Side-chain preferences of a nanobody modelled against a DUF3297 protein

An isoleucine on one strand of the target, a DUF3297 family protein from a Betaproteobacteria bacterium, offered a binder both a nonpolar side chain to pack against and a backbone available for hydrogen bonding. The binder was a 119-residue nanobody, numbered here sequentially along its chain, as is the target. Every structure and every judgement of binding below was computed rather than measured.

Target sequence: MTEPTEKPALPDHLSADPRSPHHHPAIFEHDIGIRLNDKERNDVEEYCISEGWVKVPVGNSRDRKGNPLTIKLKGKVEAYYR

Starting nanobody: QVQLQESGGGLVQAGGSLRLSCAASGSIYYALKQGWYRQAPGKLRELVAAIYIFGGTDYADSVKGRFTISRDNAKNTVYLQMNSLKAEDTAVYYCNAEIYTEDGEGDYWGQGTQVTVSS

The predicted pose of the binder on its target:
């Protein structure tokens, strides 16, 4: 039985996509802040600290299936619980 | 197919509070951005508040400190707590979500709920 959720250590690689192997549901019980190059970003859907990138949507662009188009923005990535 | 349904609008005196709810139904993998827009007669629709997938928020300057967006992912519901309401907050409030589904559809809007703030 899972007790009241403690804040797990934030992983090196985290995805908001529940199908991703980098998705961790317990982490998403909490709010997470992401900085890229010391600037807060609210639009991040996936990050990897060791590789130094975040995935963000490209404006309102969609692929042919209607999924948001994303790009990797390279830089210093920090993640923290809000 | 995703549907959004707003509730909680109505008539309230200036200085009062309302809580809007936006319940989402249908097949949803995750919501990248959920939020509230409003439109008063004769004005352009404007963003009021947004909450992002990791929990970051944005607010229009005119509502900062008075409105709070929150969500309950277990219920697929987003809330807007509106405190210290002013006459200028009178508008139709629309729920919006940018949602990834099995069909890949992305952008959804509710029907709108009227909020009227009397002096």
């Amino acid at each position: 039985m899972t007790e009241p959720t403690e804040k797990p250590a934030l992983p090196d690689h985290l995805s908001a996509d529940p199908r991703s192997p980098h998705h961790h549901p317990a982490i998403f019980e909490h709010d997470i802040g992401i900085r890229l190059n010391d600037k807060e970003r609210n639009d991040v859907e996936e990050y990897c600290i060791s590789e130094g990138w975040v995935k963000v949507p490209v404006g309102n662009s969609r692929d042919r299936k209607g999924n948001p188009l994303t790009i990797k923005l390279k830089g210093k990535v920090e993640a923290y619980y809000r | 197919q995703v549907q959004l349904q707003e509730s909680g609008g109505g008539l309230v005196q200036a200085g009062g509070s309302l809580r809007l709810s936006c319940a989402a139904s249908g097949s949803i993998y995750y919501a990248l951005k959920q939020g509230w827009y409003r439109q008063a007669p004769g004005k352009l629709r404007e963003l009021v508040a947004a909450i992002y997938i990791f929990g970051g928020t944005d607010y229009a300057d005119s509502v900062k400190g008075r409105f709070t967006i929150s969500r309950d992912n277990a219920k697929n519901t987003v809330y807007l707590q509106m405190n210290s309401l002013k006459a200028e907050d009178t508008a139709v409030y629309y729920c919006n979500a940018e949602i990834y589904t099995e069909d890949g559809e992305g952008d959804y809007w509710g029907q709108g709920t009227q909020v009227t703030v009397s002096s």

At the start, binder Phe54 in CDR2 made a backbone hydrogen bond with that isoleucine, Ile32, and nestled among its side chain and target Leu14, Phe28, Ile34, Val44, Glu45 and Tyr47. CDR1 and CDR3 reached target loops around Pro18 and Pro68. Each variant carried swaps in the nanobody and was compared with the template, the best design up to that point.

Phe54→Asn with Glu98→Leu in CDR3 was predicted to be damaging. The pair removed the ring from the target's hydrophobic pocket and a salt bridge to target Arg62. No reliable complex emerged, and either loss could have contributed.

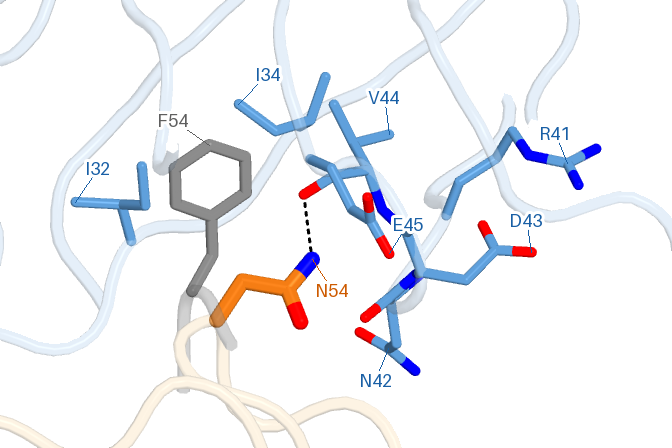
Phe54→Asn near target Ile32, Ile34 and Val44, with the old side chain gray, the new one orange and target residues blue. Only one of the repeated predictions is pictured each time, with dashes for its possible hydrogen bonds; only those that persist from model to model count as bonds in the text.

Gly56→Ser in CDR2 was disfavored by the calculation. The glycine had only grazed target Asn42 and Arg82, yet serine left the placement of the nanobody uncertain. The loop may need glycine's small size or backbone freedom here.

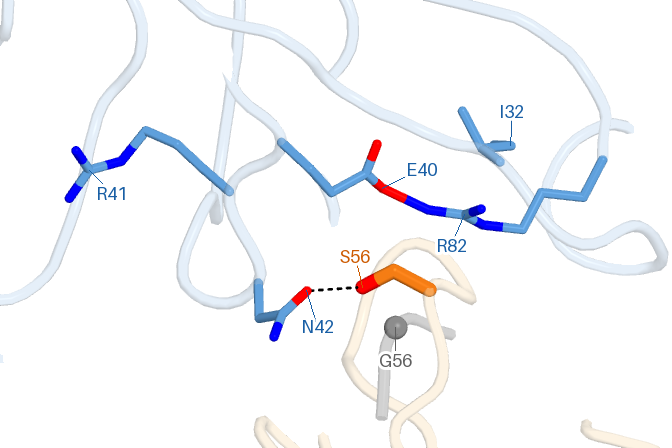
Gly56→Ser beside target Asn42 and Arg82.

Tyr29→Trp in CDR1 with Gly104→Trp in CDR3 gave a poorer predicted binder. The original residues had lightly brushed target Pro18 and the Lys65 to Asn67 loop, respectively. Added bulk may have been hard to accommodate, but there was no dependable structure to inspect.

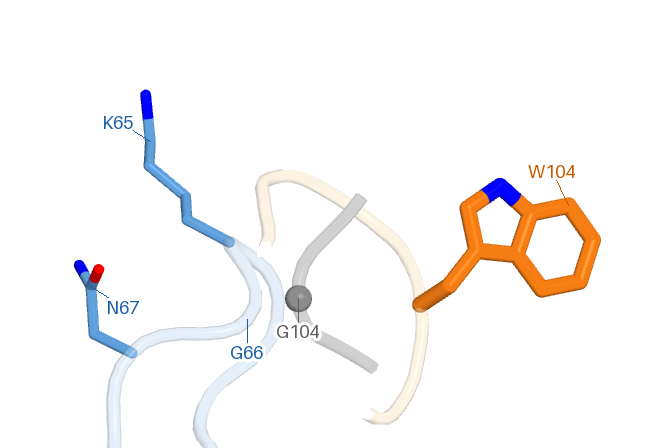
Gly104→Trp beside target Lys65, Gly66 and Asn67.

Phe54→Gly with Asp58→Tyr, both in CDR2, was far less likely to bind, by the model. Glycine had no side chain for the pocket, and the aspartate that had hydrogen-bonded to target Asn42 was gone. No convincing binding mode was found.

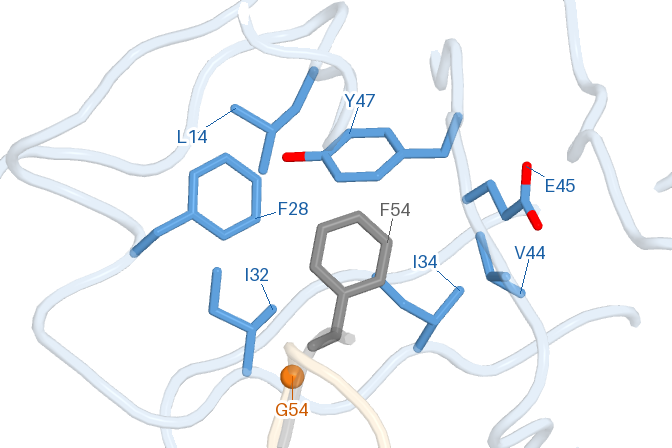
Phe54→Gly among target Leu14, Phe28, Ile32, Ile34 and Tyr47.

Glu98→Leu with Glu105→Tyr, both in CDR3, was predicted to be advantageous and became the template. Leu98 exchanged the Arg62 salt bridge for packing on target Pro57. Where Glu105 had hardly reached target Gly66, the tyrosine lay against target Pro68 and Glu45, hydrogen-bonding to the latter. Binder Tyr100 also gained a hydrogen bond to target Arg19, while binder Thr57 lost one to Asn42. The new packing plausibly outweighed the losses, although neither swap was tested alone.

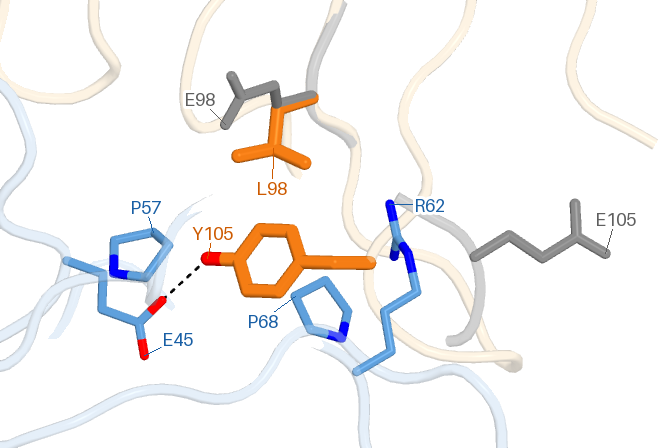
Glu105→Tyr and Glu98→Leu near target Glu45, Pro57, Arg62 and Pro68, with the old binder laid onto the new pose.

Ile53→Leu in CDR2 with Tyr100→Arg in CDR3 was disfavored. Leucine still touched target Ala16 but traded target Phe28 for Glu45. Arginine replaced the hydrogen bond to target Arg19 with a probably repulsive pairing of positive charges, and binder Asp58 lost its bond to Asn42.

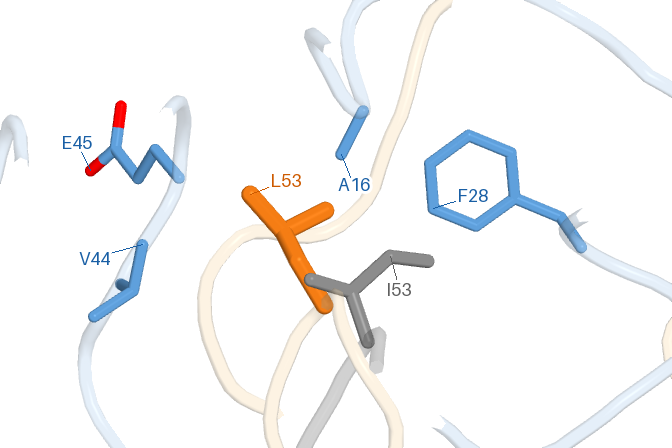
Ile53→Leu near target Ala16, Phe28 and Glu45.

Phe54→Val with Tyr105→Phe made a poorer predicted binder. Valine kept the backbone bond and the packing on target Ile32 and Ile34, but fell short of Leu14, Phe28, Val44 and Glu45. Phe105 stayed on target Pro68 but, lacking a hydroxyl, let go of Glu45. A new bond from binder Tyr30 to Glu45 apparently did not compensate.

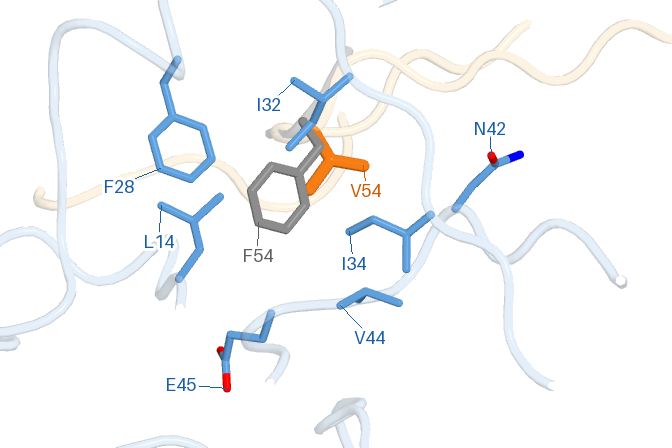
Phe54→Val near target Leu14, Phe28, Ile32 and Ile34.

Phe54→Trp with the neighboring Gly55→Lys was less likely to bind, by the model. Tryptophan retained most of the pocket contacts, but the backbone bond to target Ile32 gave way to a bond with the Val44 backbone. Lysine reached target Asp31 and the backbone of target Glu29. These larger residues may have pushed CDR2 off its backbone pairing.

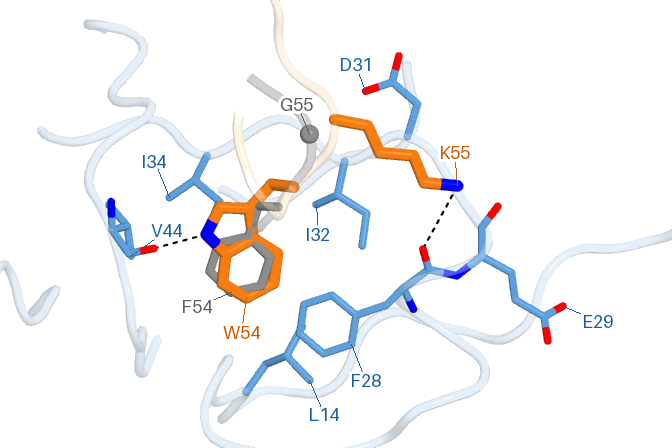
Phe54→Trp and Gly55→Lys near target Glu29, Asp31, Ile32 and Val44.

Tyr29→Lys with Tyr105→Glu was predicted to be damaging. Binder Lys29 formed a salt bridge with target Glu29 in place of the tyrosine's packing on Arg19, while Glu105 brought a negative charge close to target Glu45. The nanobody shifted, and binder Tyr30 came away from target Ala16, Asp17 and Pro18. Repulsion and lost packing probably outweighed the salt bridge.

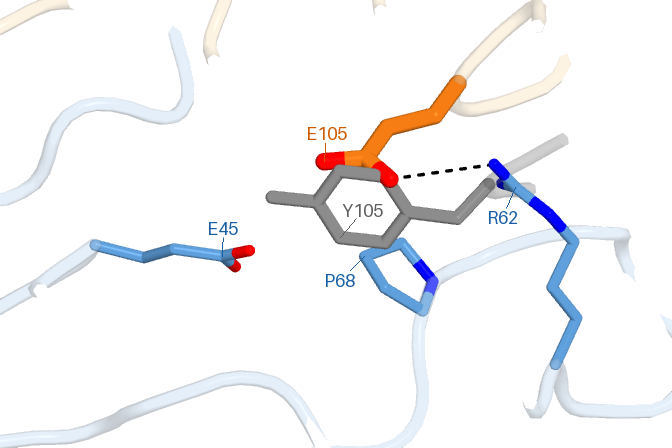
Tyr105→Glu near target Glu45, Arg62 and Pro68.

Tyr29→Val with Phe54→Lys was strongly disfavored. Valine replaced the ring that had rested on target Arg19, and lysine put a charge at the position serving the hydrophobic pocket. Burying that charge would be costly, though the modelled complex was too uncertain to show the cause.

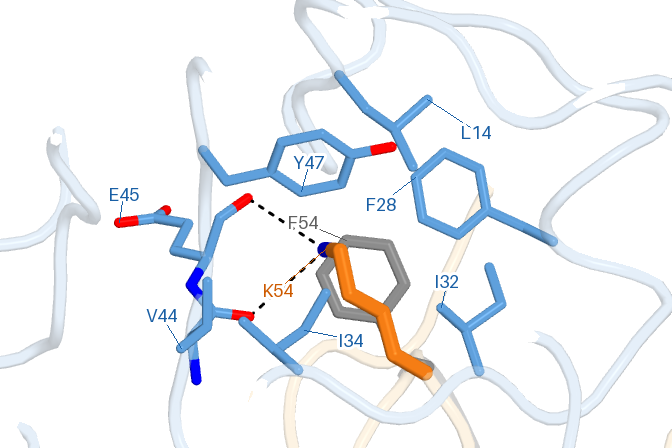
Phe54→Lys among target Leu14, Phe28, Ile32 and Ile34.

Asp103→Val with Gly106→Asn in CDR3 was predicted to be tolerated, with no clear gain, and was not kept. Valine skimmed target Asn67 as aspartate had, and asparagine lost glycine's faint contact with Pro68. Both positions seemed peripheral, although framework Arg71 gained a salt bridge to target Asp31.

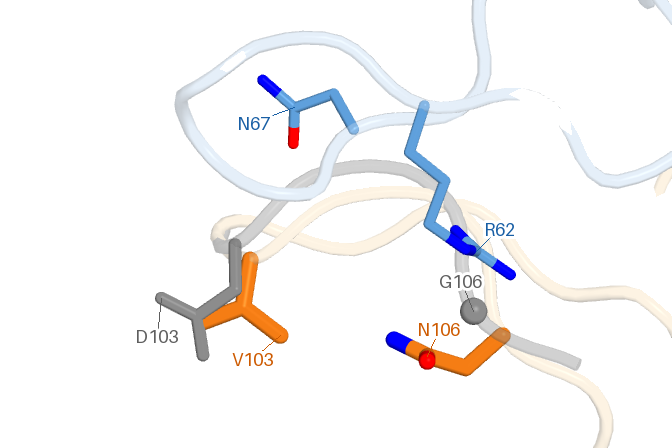
Asp103→Val and Gly106→Asn near target Arg62 and Asn67.

Tyr52→Asn in CDR2 produced a far better predicted binder and became the template. Tyrosine had leaned on target Asn42 and Asp43, whereas the shorter amide hydrogen-bonded to the backbone of target Val44. Binder Tyr30 gained a bond to the Ala16 backbone, binder Leu32 moved from Pro57 to Pro68, and binder Arg71 paired with Asp31, while binder Tyr29 left Arg19. A compact polar residue probably let CDR2 seat more snugly.

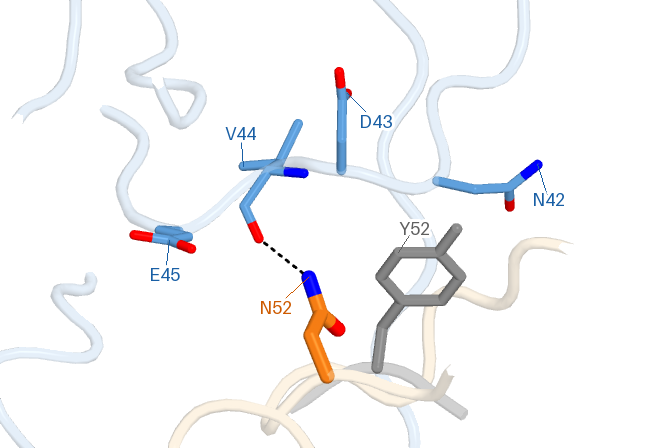
Tyr52→Asn beside target Asn42, Asp43 and Val44.

Gly56→Lys was predicted to be severely damaging. A long, charged side chain replaced the glycine next to target Asn42 and Arg82, and no trustworthy complex resulted. Since neutral serine had also been disfavored, crowding or backbone strain was a likelier shared cause than charge.

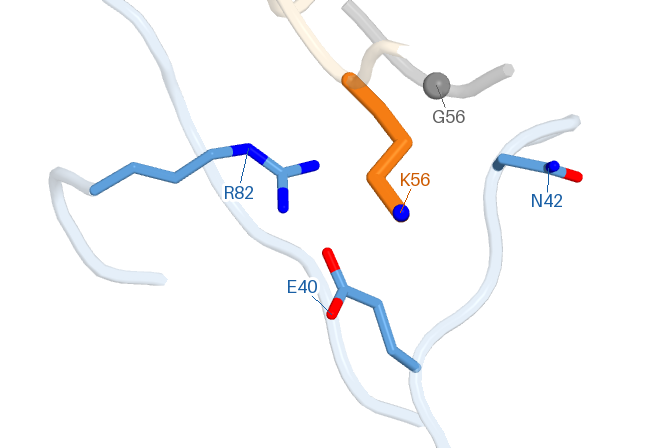
Gly56→Lys near target Glu40, Asn42 and Arg82.

Leu32→Lys in CDR1 with Asp107→Phe in CDR3 was much less likely to bind, by the model. Lysine kept leucine's contact with target Pro68 and turned its packing on Glu45 into a salt bridge. Phenylalanine merely rested on target Arg62, where aspartate had formed a salt bridge. Losing that pairing or partly burying lysine may have been costly, but the contacts did not explain so large a decline.

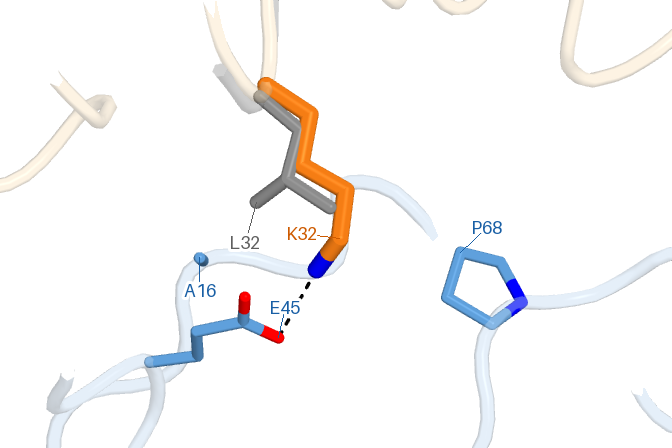
Leu32→Lys near target Ala16, Glu45 and Pro68.

Gly55→Ile gave a much poorer predicted binder. Glycine had only lightly contacted target Asp31 and Arg82, and with isoleucine the nanobody could not be placed reliably. Together with the earlier lysine variant, this suggested little tolerance for bulk beside binder Phe54.

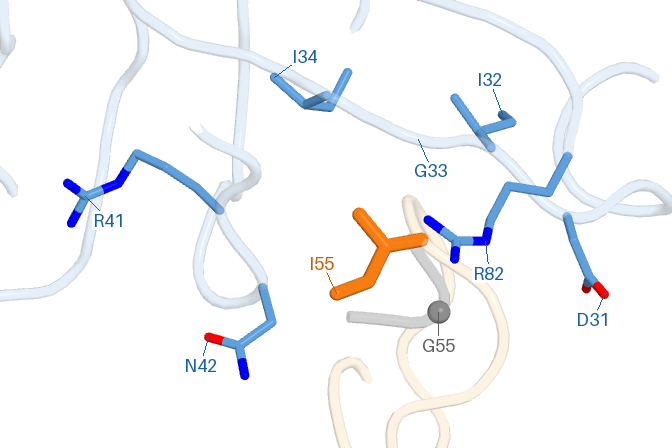
Gly55→Ile near target Asp31, Ile32 and Arg82.

Phe54→Tyr was heavily disfavored by the calculation. Tyrosine kept the backbone bond to target Ile32 and gained a hydrogen bond to the Glu45 backbone, but no longer packed on Leu14, Glu45 or Tyr47. Binder Asn52 lost its bond to Val44, and binder Ile53 left Ala16. The added hydroxyl appeared sufficient to unseat the ring and its neighbors.

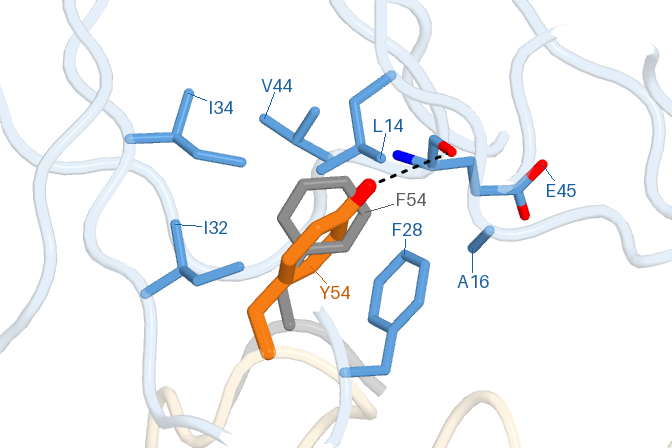
Phe54→Tyr among target Leu14, Phe28, Ile32, Val44 and Glu45.

Tyr30→Ile in CDR1 with Tyr100→Leu in CDR3 was favored by the calculation and adopted. Both aliphatic residues kept their packing on target Pro18, giving up the bond to the Ala16 backbone and the contact with Arg19, respectively. Binder Arg71 gained a bond to the backbone of target His30. Smaller nonpolar side chains may fit better around the proline, although the contacts offered only a partial explanation.

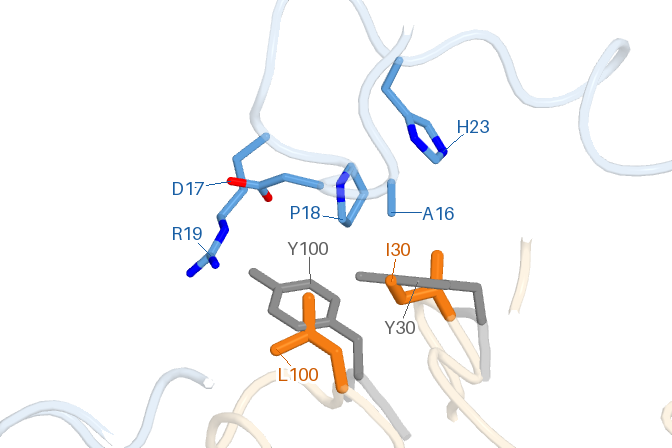
Tyr30→Ile and Tyr100→Leu near target Ala16, Pro18 and Arg19.

That variant was the best overall, a far better predicted binder than the start, with a confidently modelled interface. It carried Tyr30→Ile, Tyr52→Asn, Glu98→Leu, Tyr100→Leu and Glu105→Tyr.

Final nanobody: QVQLQESGGGLVQAGGSLRLSCAASGSIYIALKQGWYRQAPGKLRELVAAINIFGGTDYADSVKGRFTISRDNAKNTVYLQMNSLKAEDTAVYYCNALILTEDGYGDYWGQGTQVTVSS

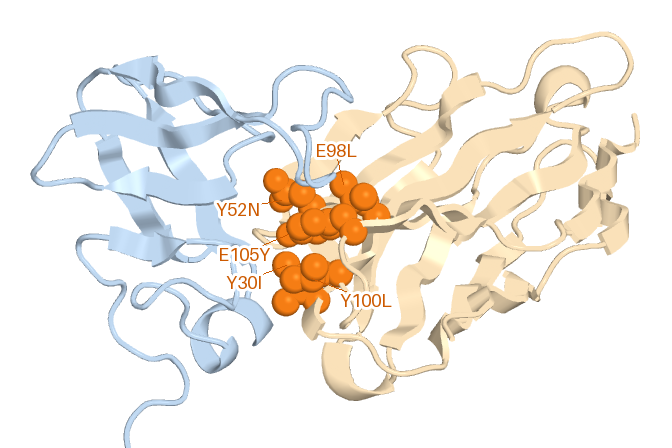
The final complex, with the target pale blue, the binder pale orange and side chains that differ from the start as orange spheres.

Above all, the predictions favored phenylalanine at binder position 54, filling the pocket lined by target Leu14, Phe28, Ile32, Ile34, Val44 and Tyr47 while its backbone paired with Ile32. Every variant replacing it fared worse, though only tyrosine was tested alone. Around it, they favored a small amide at 52 for the target's Val44 backbone, isoleucine at 53, and glycines at 55 and 56. The best model also placed aliphatic binder residues 30 and 100 on target Pro18, binder Leu32 and Tyr105 on Pro68, and binder Arg71 and Asp107 in salt bridges with Asp31 and Arg62, although these preferences were not isolated. On this evidence, a design should avoid polar or ill-sized side chains in the pocket, added bulk at the two glycines, positive charge beside target Arg19 and negative charge beside target Glu45.